# Covering a leucine, a lysine and a tryptophan: a nanobody on a DUF3892 domain protein

## The surface under the binder

The target is a DUF3892 domain-containing protein from bacteria. The surface the binder covers is mixed: a helix offers a greasy leucine between two basic residues, a tryptophan and an acidic patch follow, and nearby strands and loops add polar edges. The binder is a nanobody, a single antibody domain that reaches its target mainly through three loops, CDR1, CDR2 and CDR3.

Structures and outcomes here are all computed: a structure prediction model's interface score, not a laboratory assay, decides each label. Whether any of these designs really binds is unknown.

Target sequence: MTEIEITGIRKDNGNHENPFEAISHYRWVQHGTDNGGISPRLKVVGWLDDGVKAYVERVRPRAYCYVNTSRNGTRFLQTEADATEQNNLLKLPEV

Starting design: QVQLVESGGGLVQAGGSLRLSCAASGRISSKDLMGWFRQAPGKEREFVAVVSLSGGSTDYAHSVKGRFTISRDNAKNTVYLQMNSLKPEDTAVYYCAVDLISSLSSNWDYWGQGTQVTVSS

Co-folded model of the target and the binder:
Amino acid sequence: MTEIEITGIRKDNGNHENPFEAISHYRWVQHGTDNGGISPRLKVVGWLDDGVKAYVERVRPRAYCYVNTSRNGTRFLQTEADATEQNNLLKLPEV
Amino acid sequence: QVQLVESGGGLVQAGGSLRLSCAASGRISSKDLMGWFRQAPGKEREFVAVVSLSGGSTDYAHSVKGRFTISRDNAKNTVYLQMNSLKPEDTAVYYCAVDLISSLSSNWDYWGQGTQVTVSS
């Protein structure tokens, strides 16, 4: 099972109604390896669409992500609704 | 295997426009991405724009948003970069790239040879 941890975000400095749309890139690390990097949002979304599992673990327990769609049609990662707010993607360090 | 051929680069005055093309050959899935990167002399290669081949979703580097538009011709496996309101700082070699979604990597899987864009003041 391929899993990645999302460890950071990069914002585009734009004004967005939905703050998740401001994230242009995610920093990630493949679980159990040194493989990782900073990749554009659409690349990471494509991995989740293809079955990769992504999570945030600023605090335990880890919160898994899903792909959500804004009313503008923008696709983005979001942690599951029952996750603690500490594991919200918007709380990650900016890179 | 995928091969990418860029075209459309050249010399243009500031404020002008250019349209770059990237023709892809080989197997590309509708899940895959095509994008543009650029590298100025002495600088690291930087992301410019990306388009999803299935849904047409796009994204851009902040520095080009509002000036550049990426698009795809689905019938021809060709991606375009329309560059308007060009500035001298846009001077770079522009590379087309393909990312196979099945590959988990921060690197993109295939790259073109690059096309030079020079914007004079």

Binder residues are counted straight along the chain, not by an antibody numbering scheme. On the target, the helix residues are R41, L42 and K43, then G46, W47 and D50; W28, Q30, I38, S39 and P40 lie in strands, and N35 in a loop.

Each candidate below changes the running best, which at first is the starting design. A candidate predicted to be better takes over that role; otherwise the running best stays. Try to guess each outcome before reading on.

## CDR2 beside L42, and the reach of CDR3

What happens if a small polar residue in CDR2 becomes a large aromatic one, T58→Y?

Result: this is predicted to be probably damaging, so the running best stays. T58 touches the target's L42 only weakly, and Y58 does no more. The extra ring brings no firm new contact, but the contacts don't explain a loss either.

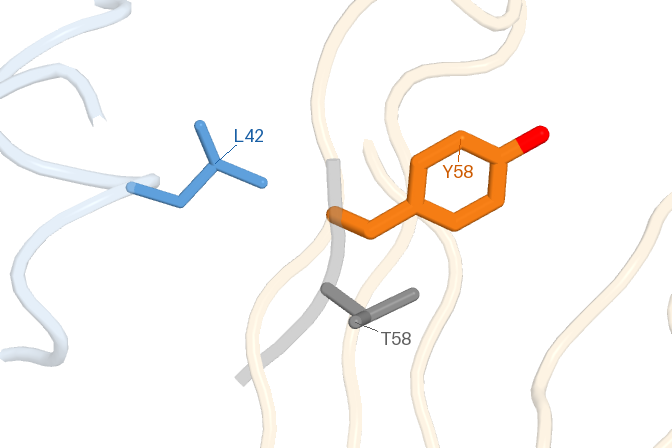
Close-up of T58→Y beside the target's L42, with the old side chain in gray, the new one in orange and the target in blue. Dashes in these pictures mark polar contacts in a single prediction; some don't hold up in repeat predictions, and the text doesn't count them.

Can CDR3 take three changes at once, I101→N/L104→M/S106→F?

Result: together they are predicted to be strongly damaging, and the running best is unchanged. In it, I101 lies against the target's G46, W47 and D50, while L104 nestles among I4, W28, Q30 and W47 and its backbone hydrogen-bonds to N35. S106 adds a backbone hydrogen bond to K43. The candidate has no reliably modelled placement, so its new contacts can't be read. Polar N101 probably suits W47 less well than isoleucine, though the trio can't be separated.

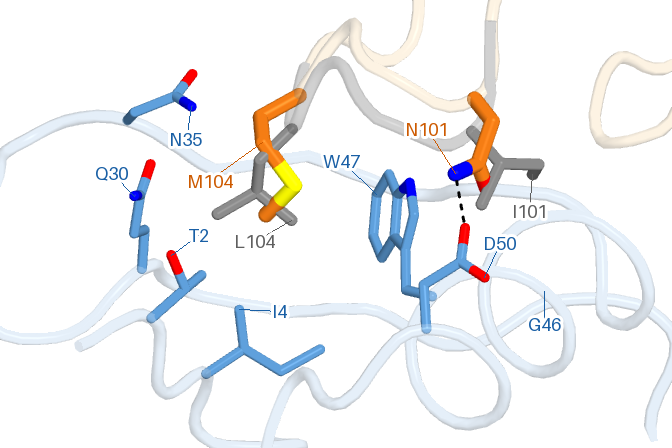
Close-up of L104→M and I101→N, with the target's T2, I4, Q30, N35, G46, W47 and D50.

What if all three loops change, with K31→Y in CDR1, S57→F in CDR2 and L104→T in CDR3?

Result: the combination is predicted to be strongly damaging and is not kept. K31 forms a salt bridge with the target's D50, S57 rests on L42, and L104 fills the greasy spot by W28 and W47. Tyrosine can't supply lysine's positive charge, and threonine is smaller and more polar than leucine; either could contribute, but the model gives no dependable pose to show which matters.

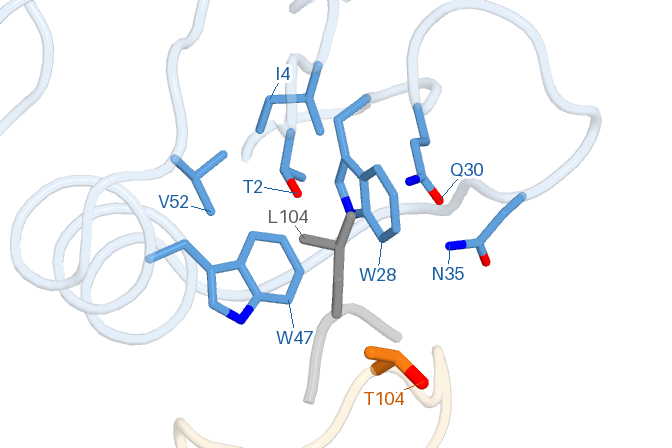
Close-up of L104→T, laid onto the earlier design's pose, with the target's T2, I4, W28, Q30, N35, W47 and V52.

Do two added methyl groups and a new charge help, in S52→T/S102→T/N107→K?

Result: this candidate is predicted to be damaging, so it is set aside. Residue 52 has no steady target contact before or after, and S102 gives up only a faint touch on D50. At 107 the asparagine's backbone hydrogen bond to the target's K43 disappears, leaving a weak touch. Placing lysine near another lysine is a likely handicap, since like charges repel, but the three changes came together.

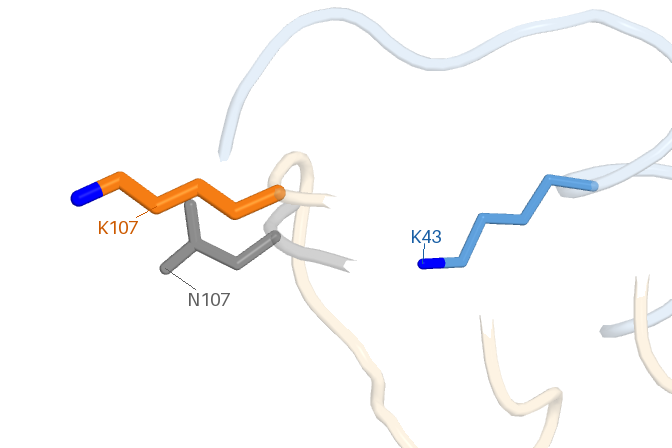
Close-up of N107→K beside the target's K43.

Would greasier, bulkier side chains serve better, as in K31→F/L104→Y/S105→M?

Result: they are jointly predicted to be strongly damaging, and the running best holds. K31's salt bridge with D50 needs a charge that phenylalanine lacks, which may be part of the cost. L104 and the backbone bond from S105 to K43 are also disturbed, but without a trustworthy pose no single change can be blamed.

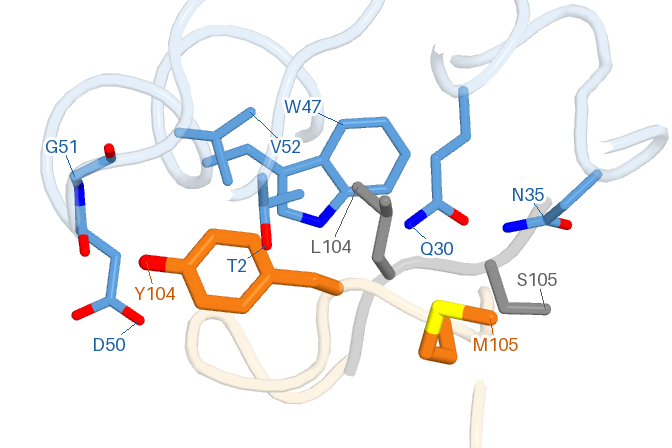
Close-up of L104→Y and S105→M, laid onto the earlier design's pose, with the target's T2, Q30, N35, W47, D50, G51 and V52.

## The base of CDR3 and the lysine K43

What if an acidic residue at the start of CDR3 loses its side chain altogether, D99→G?

Result: this single substitution is predicted to be advantageous, and G99 joins the running best. That is surprising on paper: D99 makes a salt bridge with the target's K43, whereas G99 only brushes it. The contacts don't explain the gain. What the result does show is that a listed salt bridge need not be worth keeping.

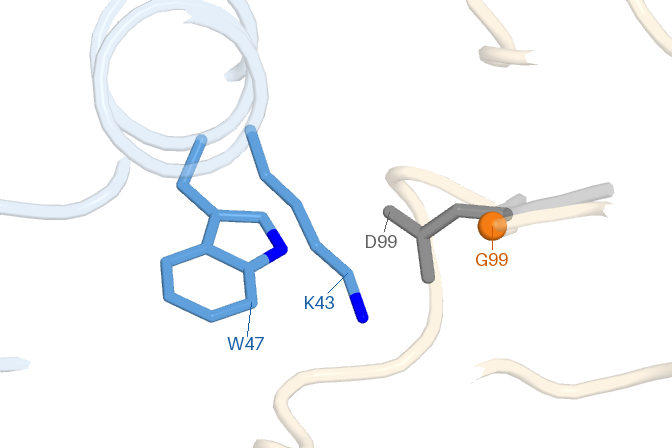
Close-up of D99→G, with the target's K43 and W47.

From that new running best, what do S52→M in CDR2 and S103→T/S105→D in CDR3 do together?

Result: the trio is predicted to be advantageous, and all three substitutions are carried forward. M52 now rests on the target's L42, where serine had no steady contact; a greasy side chain plausibly suits a leucine. T103 keeps its backbone bond to W47 and adds backbone and side-chain hydrogen bonds to K43. D105 gives up a backbone bond to K43 for a weak touch on N35. Elsewhere S57 reaches R75, and L100 and S106 gain backbone bonds to K43, while V50 leaves L42 and L104 leaves I4 and Q30. Credit belongs to the set, not to any one member.

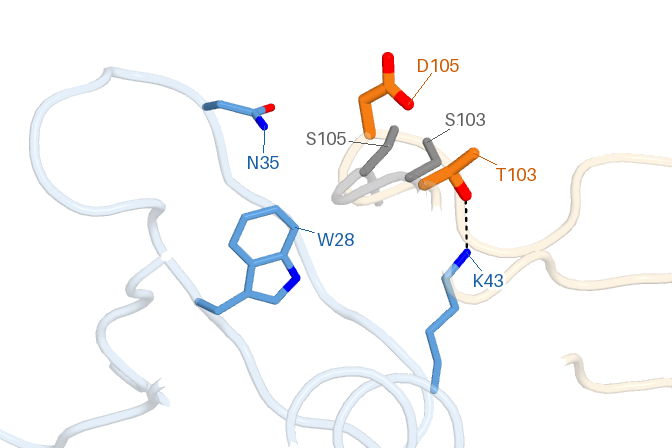
Close-up of S103→T and S105→D, with the target's W28, N35 and K43.

## CDR1 and the greasy contacts at L42 and W47

Can CDR1 swap a greasy residue for a polar one of similar size, L33→N?

Result: this is predicted to be strongly damaging, and the running best stays. L33 lies over the target's L42 and K43. Asparagine is polar and probably a poor partner for L42. This time one substitution alone is enough to cost the model its confident pose.

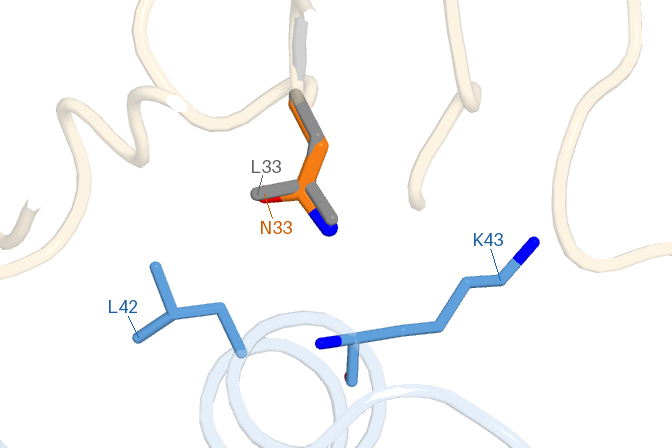
Close-up of L33→N, laid onto the earlier design's pose, with the target's L42 and K43.

Position 104 faces a tryptophan. Does an aromatic ring do well there, L104→F?

Result: alone, it is predicted to be strongly damaging, and leucine is retained. Yet the contacts look richer: L104 touches W47, while F104 reaches T2, W28, W47 and V52. The only listed loss is H62's contact with N13. Nothing here accounts for so large a drop, which warns against judging a substitution by counting neighbors.

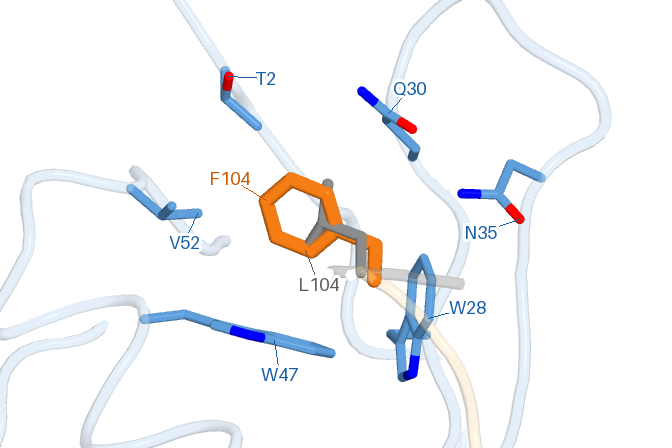
Close-up of L104→F, with the target's T2, W28, Q30, N35, W47 and V52.

What if CDR1 gives up a charge while CDR3 gains one, in K31→S/T103→R/N107→Q?

Result: the three are predicted to be strongly damaging together, so none is kept. S31 no longer bridges to D50. R103 holds its backbone bond to W47 but loses both links to K43. Q107 keeps only a backbone bond to K43, whereas N107's side chain bonds to S39 and to the backbone of I38, and also touches P40. New bonds from L104 to N35 and D105 to S39 don't make up the difference. The lost charge pairing with D50 is a plausible factor, though not an isolated one.

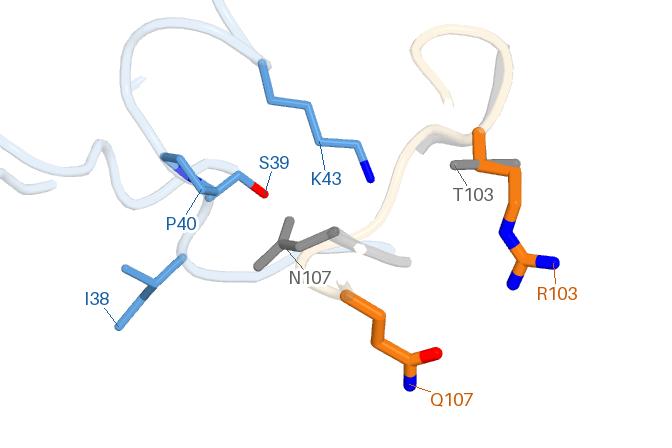
Close-up of N107→Q and T103→R, with the target's I38, S39, P40 and K43.

Does a subtle reshaping of leucine pass when paired with two charge changes, T58→R/L104→I/D109→H?

Result: the set is predicted to be damaging, and the running best remains. I104 still meets W47 and even gains W28 and a backbone bond to N35. R58 touches L42 as weakly as threonine did. D109, however, forms a salt bridge with K43 that H109 replaces with a faint touch, and T103 loses its bonds to K43. Losing the acid's negative charge is a reasonable suspect, but isoleucine isn't cleared by this test.

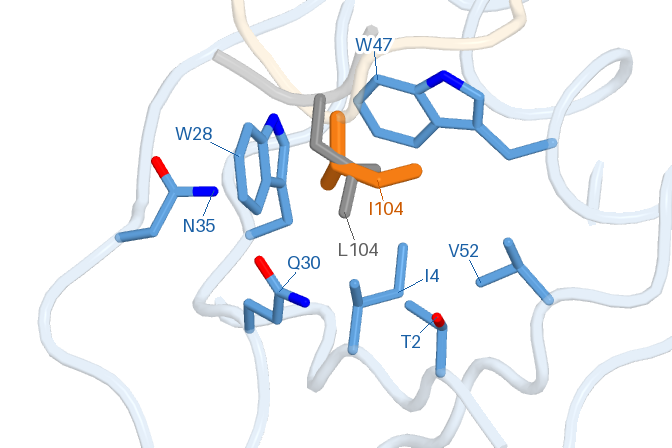
Close-up of L104→I, with the target's T2, I4, W28, Q30, N35, W47 and V52.

## The charged rim and the CDR3 flank

Can the rim carry more arginine and a larger ring, in K31→R/L33→F/D59→R?

Result: this combination is predicted to be strongly damaging and is dropped. D59, in CDR2, forms a salt bridge with the target's R41. An arginine there would set positive against positive, a likely problem. K31→R keeps its charge, so it seems the less obvious culprit, but the pose is too uncertain to apportion blame.

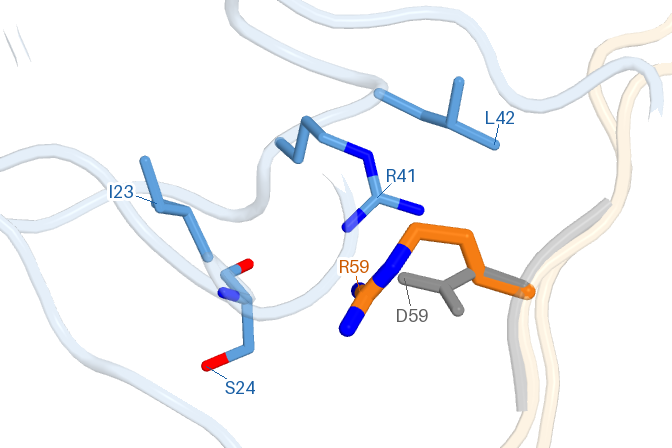
Close-up of D59→R, laid onto the earlier design's pose, with the target's I23, S24, R41 and L42.

What about an acid in CDR1 with two aromatics in CDR3, L33→E/L104→F/S106→W?

Result: the prediction is strongly damaging, and the running best is untouched. L104→F alone already fares badly. Glutamate also puts a charge where L33 covers the leucine L42, which probably doesn't help. W106 replaces a small residue whose backbone bonds to K43, but its own effect stays hidden.

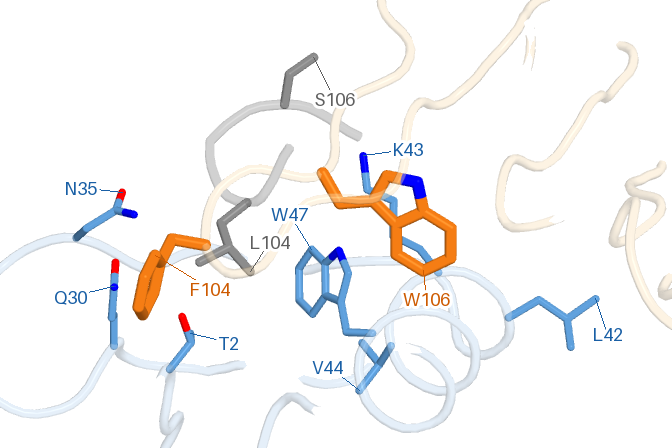
Close-up of S106→W and L104→F, laid onto the earlier design's pose, with the target's T2, Q30, N35, L42, K43, V44 and W47.

Is threonine essential in CDR3, or will a longer polar residue do, T103→Q?

Result: the substitution is predicted to be tolerated, with about the same standing, so the running best keeps threonine. Q103 retains the backbone bond to K43 but loses the side-chain bond to K43 and the backbone bond to W47. Meanwhile D105 gains a side-chain bond to N35, which may offset some of the loss.

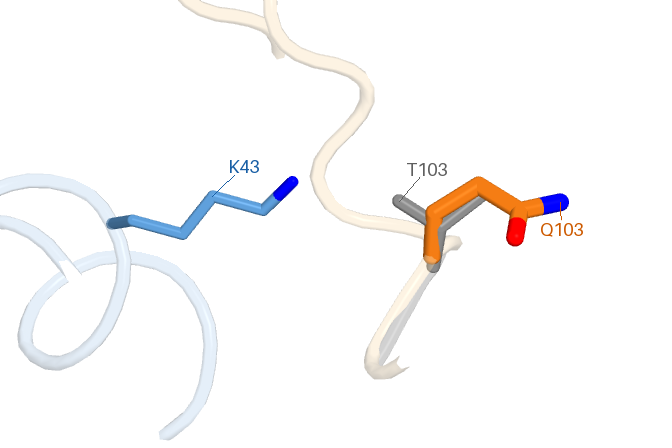
Close-up of T103→Q beside the target's K43.

Can a flexible greasy side chain replace the acid in CDR2, D59→M?

Result: on its own this is predicted to be strongly damaging, and D59 stays. M59 does find neighbors in S24, R41 and L42, but it can't pair its charge with R41 as aspartate does. That lost attraction is the likeliest reason, though CDR3 shifts too: T103 and S106 lose backbone bonds to K43.

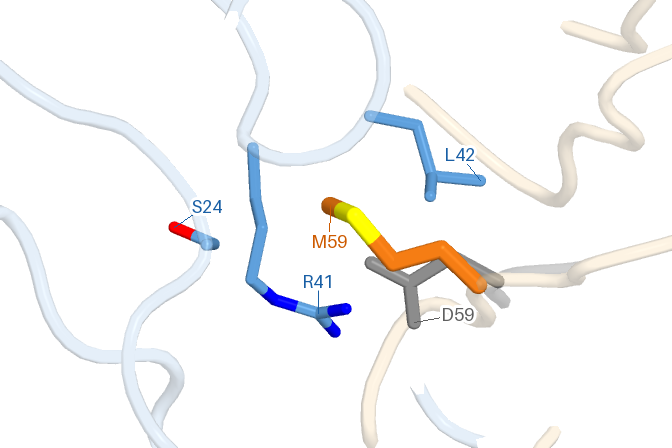
Close-up of D59→M, with the target's S24, R41 and L42.

How do a trimmed side chain and two prolines fare, L33→A/D59→P/I101→P?

Result: they are predicted to be strongly damaging as a group, and nothing is carried forward. Alanine offers L42 far less greasy surface than leucine, and proline has no charge for R41. I101 also uses its backbone to bond W47, which proline, lacking a backbone N–H, may not be able to replace. No confident placement survives to weigh these losses.

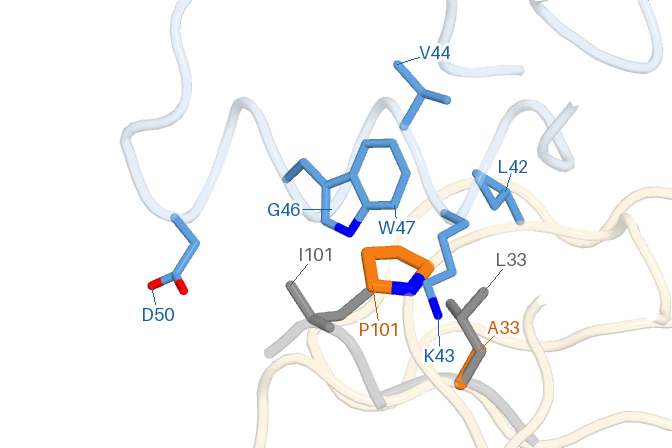
Close-up of I101→P and L33→A, laid onto the earlier design's pose, with the target's L42, K43, V44, G46, W47 and D50.

Near a lysine, does an acid improve on a neutral amide, N107→E?

Result: no, it is predicted to be damaging, and N107 stays. E107 keeps the backbone bond to K43 but loses the side-chain bonds to S39 and I38's backbone, along with the contact on P40. Those losses are the likely cause; being near a lysine doesn't make up for them.

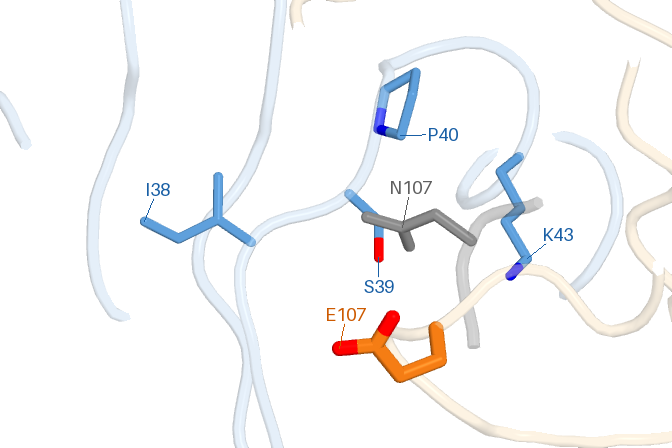
Close-up of N107→E, with the target's I38, S39, P40 and K43.

Finally, what do two tyrosines and a returning acid do, in S57→Y/G99→D/I101→Y?

Result: the trio is predicted to be strongly damaging, so the running best stands. S57 sits against L42 and R75, and I101 against G46 and W47; both become much bulkier, which may crowd the interface. G99→D also reverses a substitution that was favorable alone, but the shares can't be divided.

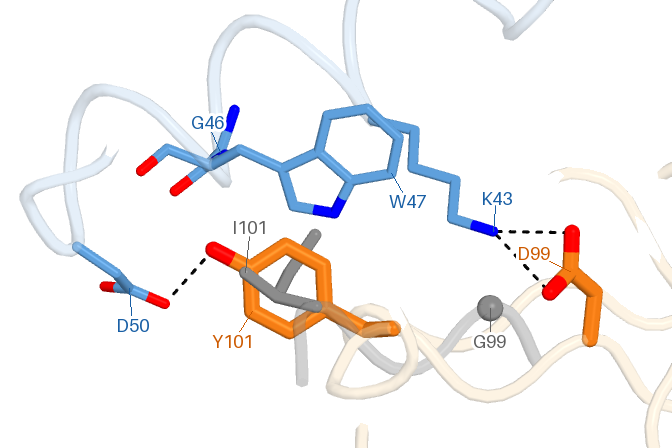
Close-up of I101→Y and G99→D, with the target's K43, G46, W47 and D50.

## The finished interface

The overall best is the starting design with D99→G, S52→M, S103→T and S105→D. It is predicted to be strongly advantageous over the start, with a confidently modelled interface.

Final design: QVQLVESGGGLVQAGGSLRLSCAASGRISSKDLMGWFRQAPGKEREFVAVVMLSGGSTDYAHSVKGRFTISRDNAKNTVYLQMNSLKPEDTAVYYCAVGLISTLDSNWDYWGQGTQVTVSS

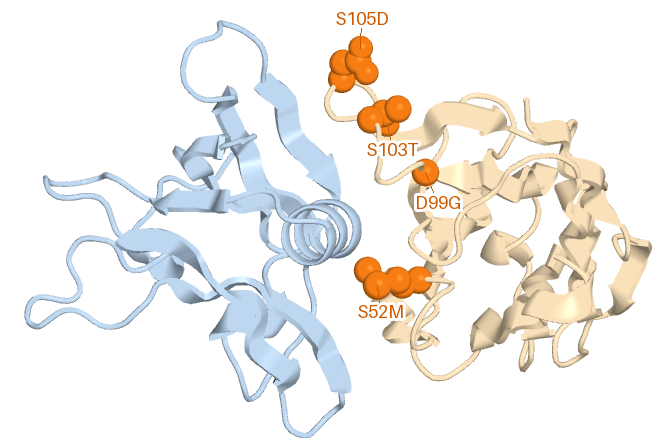
The whole final complex, with the target in pale blue, the binder in pale orange and the side chains that differ from the start as orange spheres.

## What this target wants from a binder

The predictions favor a greasy residue over the target's L42. Leucine at 33 is the clearest case, since asparagine alone fails badly, and methionine at 52 belongs to a successful set. They also favor an acid at 59 facing R41: methionine alone is strongly damaging, and arginine and proline fail in company.

At 104, beside W47, leucine is the safest choice. Phenylalanine fails alone, and every other replacement appears only in a losing group. Isoleucine at 101 and lysine at 31, opposite D50, look worth keeping on similar but weaker evidence, because their replacements were never tested alone.

Around K43, small and precise polar contacts seem to matter more than added charge. Asparagine at 107 is preferred to glutamate, position 103 accepts threonine or glutamine, and glycine at 99 outdoes aspartate despite a lost salt bridge. An acid at 109 may help, but its only replacement came with other changes.

What to avoid, then, is polarity over L42, a missing or reversed charge opposite R41, and bulk added to CDR3 merely to collect contacts.